Side-chain swaps in a nanobody against a nuclear transport factor 2 family protein

The surface that the binder covers combines helix, strand and loop, with aromatic and aliphatic side chains lying among polar ones. It belongs to a nuclear transport factor 2 family protein from the Bacteroidota/Chlorobiota group.

Target sequence: MQIDNLKIAQQYYEGWETSNKELLNVSPELKFTSPDGNFSGAKDFFDQCWQFSGVKFQNKIFLSGGENVCVKYNFPLPDGTAKPMVEWLTVKEGTITEIQVFYDKN

The binder is a 118-residue nanobody with three variable loops, CDR1 to CDR3.

Starting sequence: QVQLVESGGGLVQAGGSLRLSCAASRSTFRFLPIGWYRQAPGKQRELVADITVGGSTNYADSVKGRFTIARDNAKNTAYLQMNSLKPEDTAVYYCNALTLGPYFSELWGQGTQVTVSS

Predicted structure:
Amino acid sequence: MQIDNLKIAQQYYEGWETSNKELLNVSPELKFTSPDGNFSGAKDFFDQCWQFSGVKFQNKIFLSGGENVCVKYNFPLPDGTAKPMVEWLTVKEGTITEIQVFYDKN
Amino acid sequence: QVQLVESGGGLVQAGGSLRLSCAASRSTFRFLPIGWYRQAPGKQRELVADITVGGSTNYADSVKGRFTIARDNAKNTAYLQMNSLKPEDTAVYYCNALTLGPYFSELWGQGTQVTVSS
């Protein structure tokens, strides 16, 4: 069966938006990095971040190639603005093994 | 800027009920995860309940089945319904929100006192 890395990434964001962890196909050893913090392992990642489940990632644009999927979106902030973000997902054997998040901290 | 103000605390007899409210100053409240924490004298602040942006709930074991957290985004308000209260529930209750951005930080209300007498 052919693995579709774009679909794996799309399901990851759907899981966040619908509060359904089963759609987040992440490695137990997930490496997550961002301008505001890093997490080692899926448990640490979910413990820190899952409270944001139900959020809507605005205007998602996906680009994929090989093991990589890059996603650009806008994230709504408490001050009424939306922050543009890029996430770089590494997908190996149908599982997301690394997520790097990029945004301007200012 | 979002500000959080708790209300609904007071003195109640064991077995009674109270409903706490956490009113937010802005409609961007709907983008924030919300939690209720409590701190009894001489103890560390502890999580009581939280509710995700999407409405999923989580409870401390000590309050499961007795407390219910809810949010009403149209009113920019979160609630903690506290039933079957025990003297052990006596504490200052704080509303908390998490924000994501240049600083991953917590927004806190000033707290409301709940006192449960025998």
């Amino acid at each position: 069966m052919q693995i579709d890395n774009l679909k794996i990434a799309q399901q990851y964001y759907e899981g966040w938006e619908t509060s359904n962890k089963e759609l987040l196909n992440v490695s137990p050893e997930l490496k997550f990095t961002s301008p505001d913090g890093n997490f080692s392992g899926a448990k640490d990642f979910f413990d820190q971040c899952w409270q944001f489940s139900g959020v809507k990632f605005q205007n998602k644009i996906f680009l994929s190639g090989g093991e990589n999927v890059c996603v650009k979106y806008n994230f709504p902030l408490p001050d009424g603005t939306a922050k543009p973000m890029v996430e770089w997902l590494t997908v190996k054997e149908g599982t997301i093994t690394e997520i790097q998040v990029f945004y301007d901290k200012n | 800027q979002v500000q959080l103000v708790e209300s609904g605390g007071g003195l109640v007899q064991a077995g009674g009920s109270l409903r706490l409210s956490c009113a937010a100053s802005r409609s961007t409240f709907r983008f924030l995860p919300i939690g209720w924490y409590r701190q009894a004298p001489g103890k560390q602040r502890e999580l009581v309940a939280d509710i995700t942006v999407g409405g999923s709930t989580n409870y401390a074991d000590s309050v499961k089945g007795r407390f219910t957290i809810a949010r009403d985004n149209a009113k920019n308000t979160a609630y903690l319904q506290m039933n079957s209260l025990k003297p052990e529930d006596t504490a200052v209750y704080y509303c908390n929100a998490l924000t994501l951005g240049p600083y991953f930080s917590e927004l806190w209300g000033q707290g409301t006192q709940v006192t449960v007498s025998s």

Every structure and binding outcome here comes from computation rather than experiment. Residues are numbered sequentially along each chain, not by an antibody scheme. Each mutant is built on the parent sequence, meaning the best design so far. The starting design cannot be placed reliably on the target.

Mutant 1. Y103K replaces a CDR3 tyrosine whose contacts are unknown. The modeled complex suggests that the swap tightens binding relative to the parent sequence, and it is kept. The lysine has no consistent target partner, so contacts do not explain the gain.

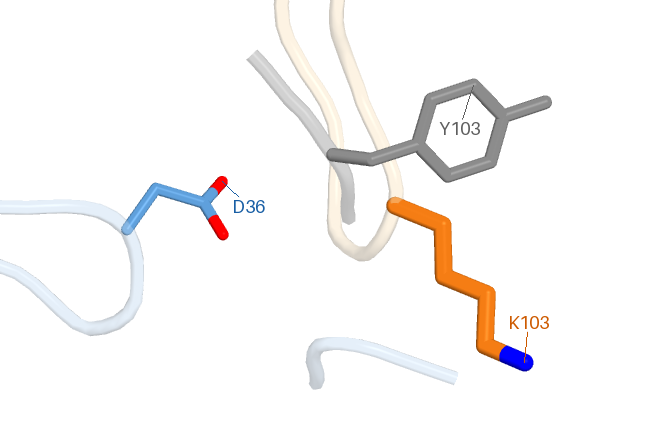
Y103K near target D36, with the old side chain gray, the new one orange and the target blue. Each close-up shows one of several predicted models, with close polar atoms joined by dashes; only those that persist from model to model count as bonds in the text.

Mutant 2. P102L replaces a CDR3 proline that grazes target D36 and K105. This mutant's predicted binding is weaker than the parent's, so proline stays. No dependable complex emerges, perhaps because this version of the loop needs proline's stiffness.

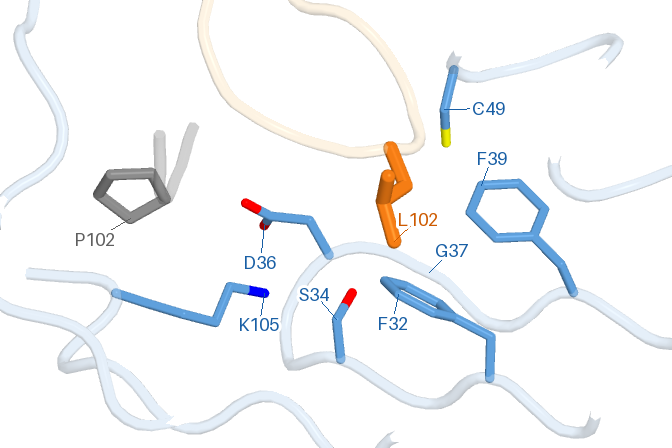
P102L overlaid on the parent's pose, near target D36, F39 and K105.

Mutant 3. F31V changes a CDR1 residue resting on target P76, and T52H a CDR2 residue against target Q51. The binder with both is a stronger predicted hit and becomes the parent. Valine adds target P78 and histidine adds target W50. These contacts may outweigh the loss of hydrogen bonds from the binder's R26 and T28 side chains to the target backbone.

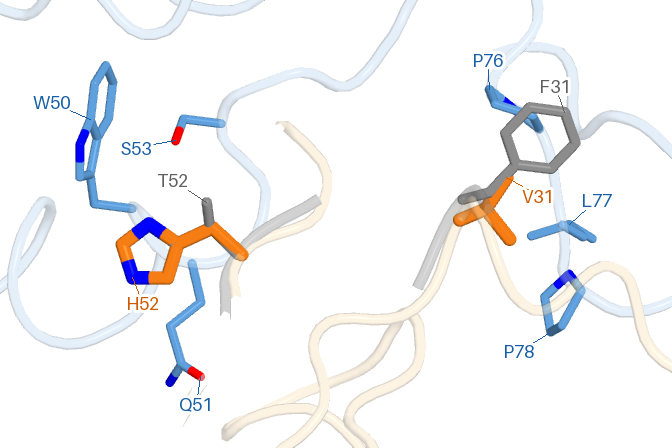
T52H and F31V with target W50, Q51, P76 and P78.

Mutant 4. H52S accompanies L98T and G101L in CDR3. In the parent, H52 meets target W50 and Q51, L98 meets target Q51 and F52, and G101 brushes target D36. The mutant is modeled as about as good a binder as the parent, which is retained. Serine loses target W50 and threonine loses Q51, while leucine reaches target L77, K83, M85 and Y103. The gains and losses plausibly cancel.

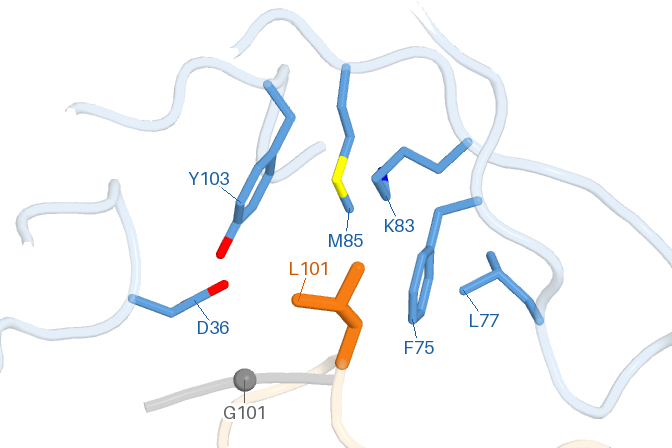
G101L with target L77, K83, M85 and Y103.

Mutant 5. L100D, G101L and F104L all alter CDR3. Binder L100 lies against target F75, K83, M85 and Y103, whereas G101 and F104 make little or no contact. With the parent as baseline, the swaps sharply lower predicted affinity and are dropped. The binder has no reliable placement, possibly because aspartate brings charge to a largely hydrophobic patch.

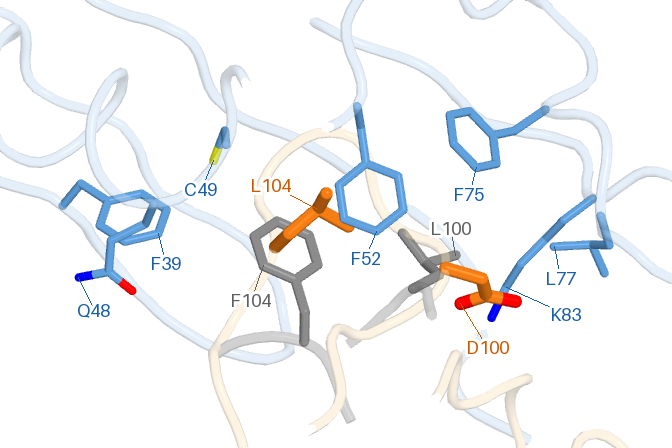
L100D and F104L with target F39, F52, F75 and K83.

Mutant 6. T28S and P33L in CDR1 join L100P. Binder T28 shares a backbone hydrogen bond with target P78, P33 sits on target Q51 and F52, and L100 covers the patch around target F75. Engineered into the parent, the swaps greatly loosen modeled binding and are discarded. The pose becomes uncertain; removing one proline and adding another may distort both loops.

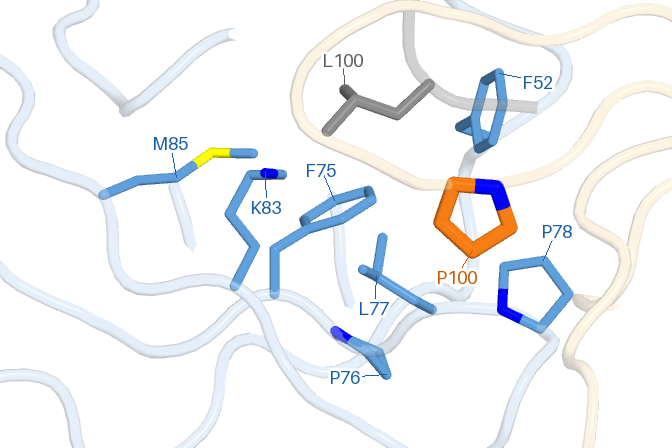
L100P overlaid on the parent's pose, near target F75, K83 and M85.

Mutant 7. T28D, D50T and L98F change the residue bonded to target P78, a CDR2 aspartate grazing target Q51, and the leucine on target Q51 and F52. Modeling suggests that they loosen binding severely, and the parent stands. No clear pose remains. Phenylalanine may be too bulky at position 98, though its effect is not isolated.

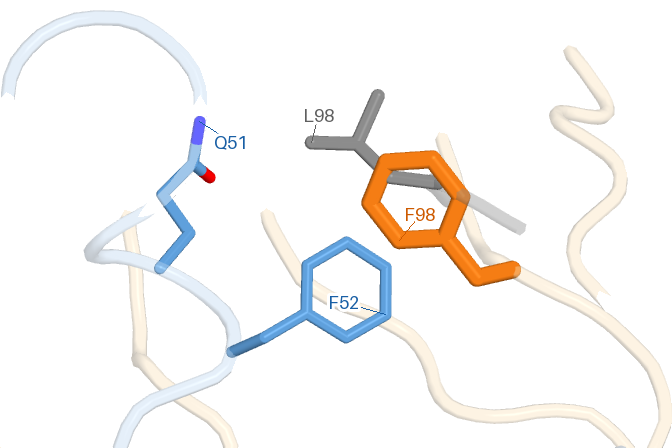
L98F overlaid on the parent's pose, beside target Q51 and F52.

Mutant 8. S27G, V31W and P102L come together. In CDR1, S27 touches target P78 and V31 touches target P76 and P78, while CDR3's P102 skims target D36. Predicted binding is stronger than the parent's, and all three are kept. Tryptophan spans target V55, K56 and P76, while glycine and leucine contribute little contact. The broad indole ring may offset a leucine that was unfavorable alone.

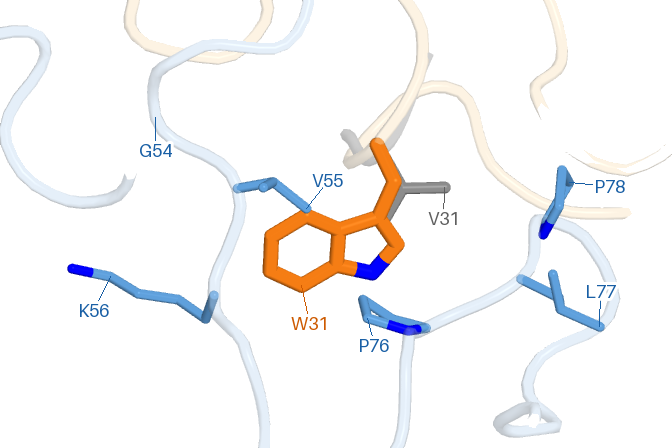
V31W with target V55, K56 and P76.

Mutant 9. L98V trims the residue on target Q51 and F52, and K103Y replaces a lysine now against target D36. This binder is a stronger predicted hit and becomes the parent. Valine retains target F52, tyrosine meets target G37, and binder F104 gains target Q48. A smaller residue 98 may let CDR3 settle differently.

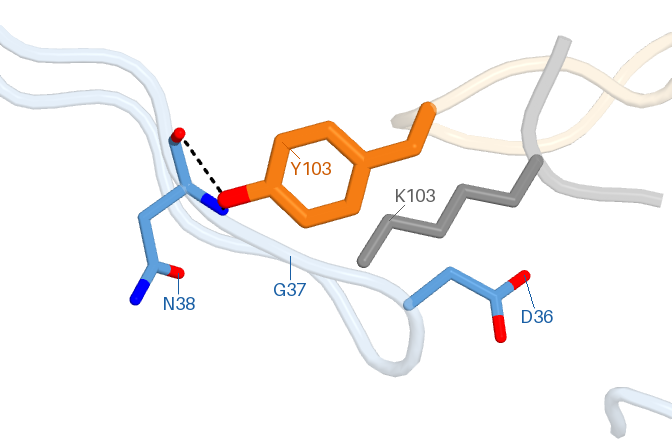
K103Y with target D36, G37 and N38.

Mutant 10. P33E and Y103M replace the proline on target Q51 and F52 and the tyrosine on target G37. The mutant is computed to be a far worse binder than the parent and is set aside. Its placement is unresolved. A flexible, charged glutamate is probably a poor substitute for proline against an aromatic ring.

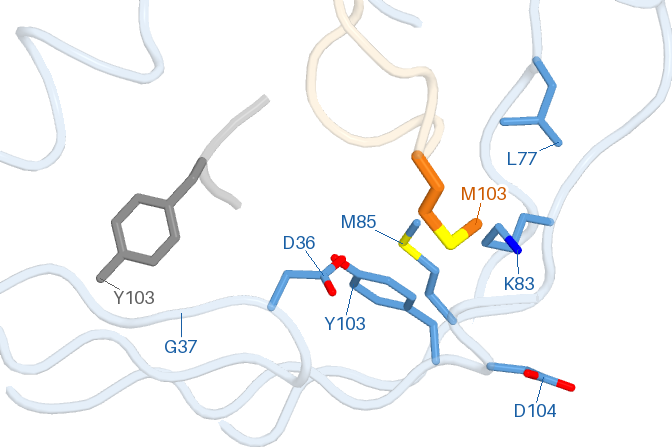
Binder Y103M overlaid on the parent's pose, near target D36, G37 and M85.

Mutant 11. T28R, F29I and L102F alter the threonine bonded to target P78, a CDR1 neighbor with no stable contact, and the leucine now on target D36. Against the parent, they raise predicted affinity and are carried forward. Arginine keeps the backbone bond, isoleucine finds no partner, and phenylalanine stays on target D36. The contacts leave this gain unexplained.

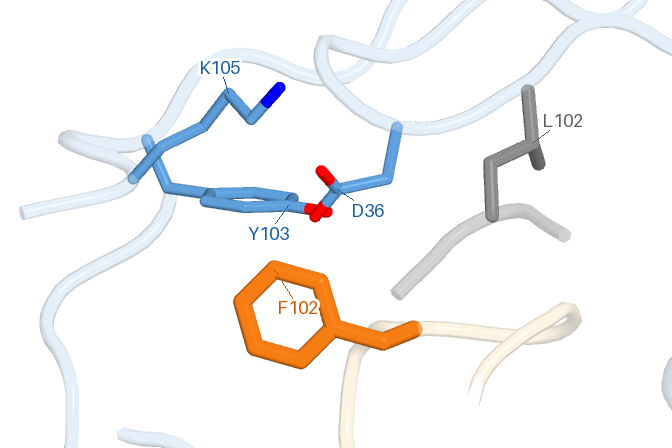
L102F near target D36, Y103 and K105, with the earlier binder overlaid on the mutant's pose.

Mutant 12. L32E, P33G and T99V replace a CDR1 leucine on target P78, the proline on target Q51 and F52, and a CDR3 threonine grazing F52. Built into the parent, they greatly loosen predicted binding and are rejected. No trustworthy pose results. Added charge and a more flexible backbone could both unsettle CDR1.

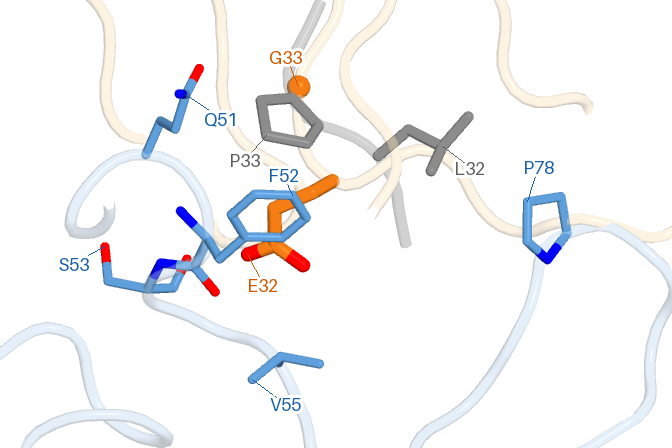
L32E and P33G overlaid on the parent's pose, near target Q51, F52 and P78.

Mutant 13. W31F, H52T and L100M involve all three loops. Binder W31 covers target V55, K56 and P76, H52 meets target W50 and Q51, and L100 now meets target F52 and F75. The modeled complex suggests looser binding, so the parent remains. Methionine keeps leucine's partners, but phenylalanine trades target V55 and K56 for L77 and P78, and threonine loses target W50. These losses are the likely cost.

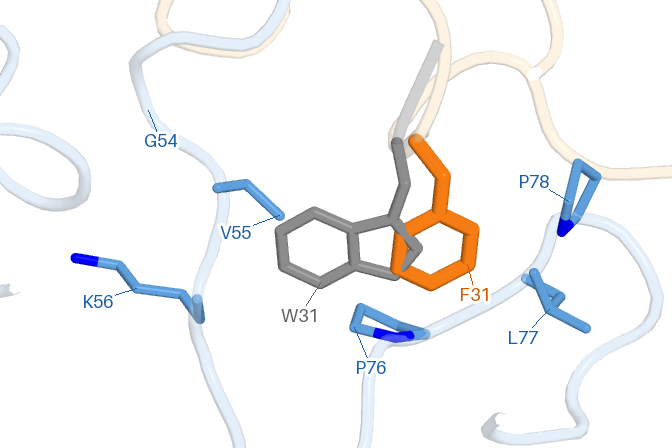
W31F with target V55, K56, P76 and P78.

Mutant 14. W31Y, P33A and L100F change the same tryptophan and leucine, plus the proline on target Q51 and F52. Predicted binding is far weaker than the parent's, and none is kept. Tyrosine leaves target V55 and K56, alanine loses target F52, and phenylalanine exchanges F52 for target M85. Binder V53 also loses target G54 and V55, suggesting a poorer fit along that whole stretch.

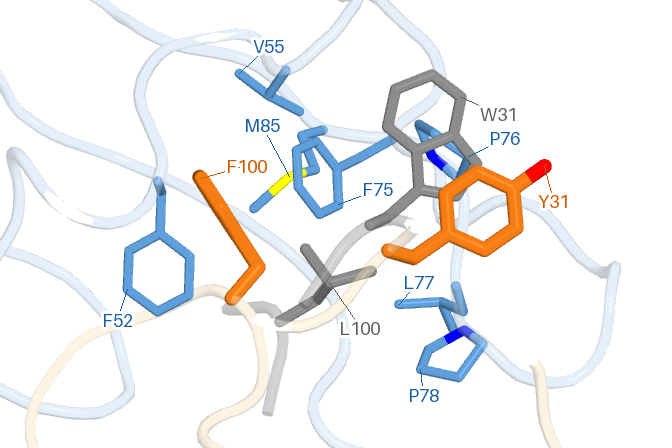
L100F and W31Y with target V55, F75, P76 and M85.

Mutant 15. G54L and F104L replace a CDR2 glycine, whose backbone hydrogen-bonds to that of target S53, and a phenylalanine lightly touching target D36, F39 and Q48. This binder is a much weaker predicted hit than the parent and is dropped. It cannot be placed with confidence. The close backbone approach may require glycine, although F104L, also present in mutant 5, may contribute.

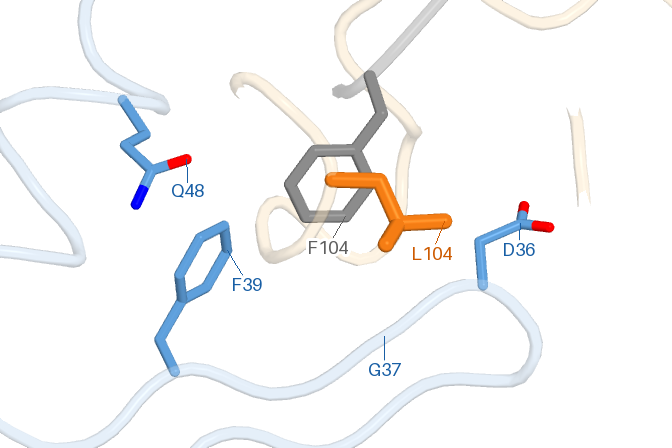
F104L with target D36, F39 and Q48.

Mutant 16. V98A, L100F and G101V reshape CDR3. In the parent, V98 touches target Q51 and F52, L100 touches target F52 and F75, and G101 skims target D36 and Y103. The mutant is modeled as a better binder and is adopted. Alanine retains target F52, phenylalanine covers target F75, L77, M85 and Y103, and valine meets target C49, F52 and F75. Binder F102 gains target F32, M85 and V101. Broader hydrophobic packing probably explains the gain, and mutant 14 suggests that the value of L100F depends on the accompanying swaps.

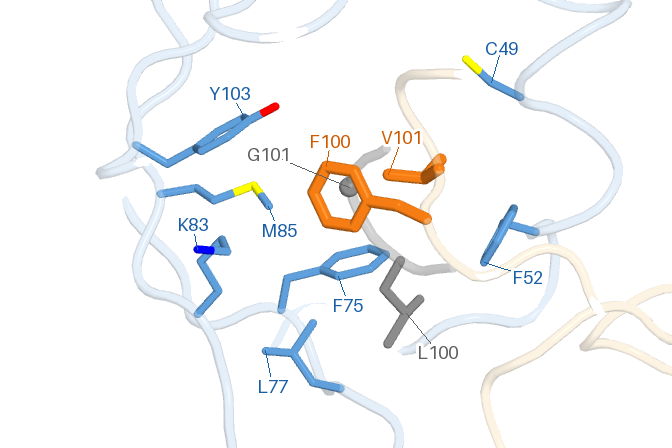
L100F and G101V with target C49, F52, F75, M85 and Y103.

Mutant 16 is the best design overall, with a confidently modeled interface and far better predicted binding than the start. It carries S27G, T28R, F29I, F31W, T52H, L98A, L100F, G101V and P102F, with position 103 back at tyrosine.

Final sequence: QVQLVESGGGLVQAGGSLRLSCAASRGRIRWLPIGWYRQAPGKQRELVADIHVGGSTNYADSVKGRFTIARDNAKNTAYLQMNSLKPEDTAVYYCNAATFVFYFSELWGQGTQVTVSS

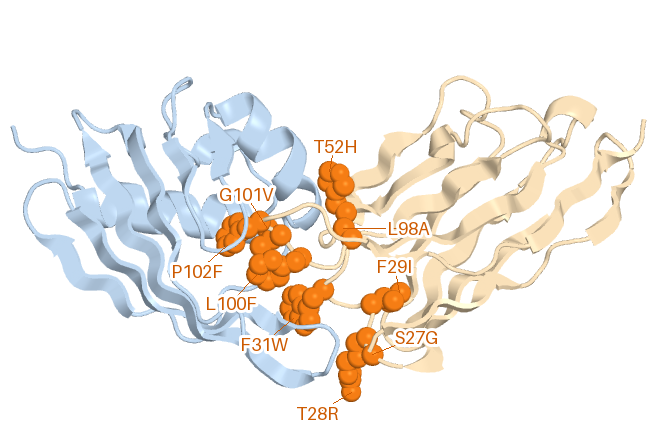
The final complex, with the target pale blue, the binder pale orange and side chains that differ from the start as orange spheres.

The predictions favor a binder that covers the target's hydrophobic surface around F52, F75 and M85 with nonpolar CDR3 side chains, here F100, V101 and F102, beside a small residue at 98. In CDR1 they favor tryptophan at 31 to bridge target V55, K56 and P76, leucine at 32 on target P78, and proline at 33 on target Q51 and F52. In CDR2 they favor histidine at 52, against target W50 and Q51. Backbone hydrogen bonds from binder R28, V53, G54 and Y103 to target P78, Q51, S53 and Q48, respectively, complete the interface.

The predictions disfavor acidic residues at binder positions 32, 33 and 100, proline at 100, bulk at 54 or 98, and every tested replacement of P33. Because most swaps come in groups, these preferences are inferences about combinations and may not hold for each swap alone.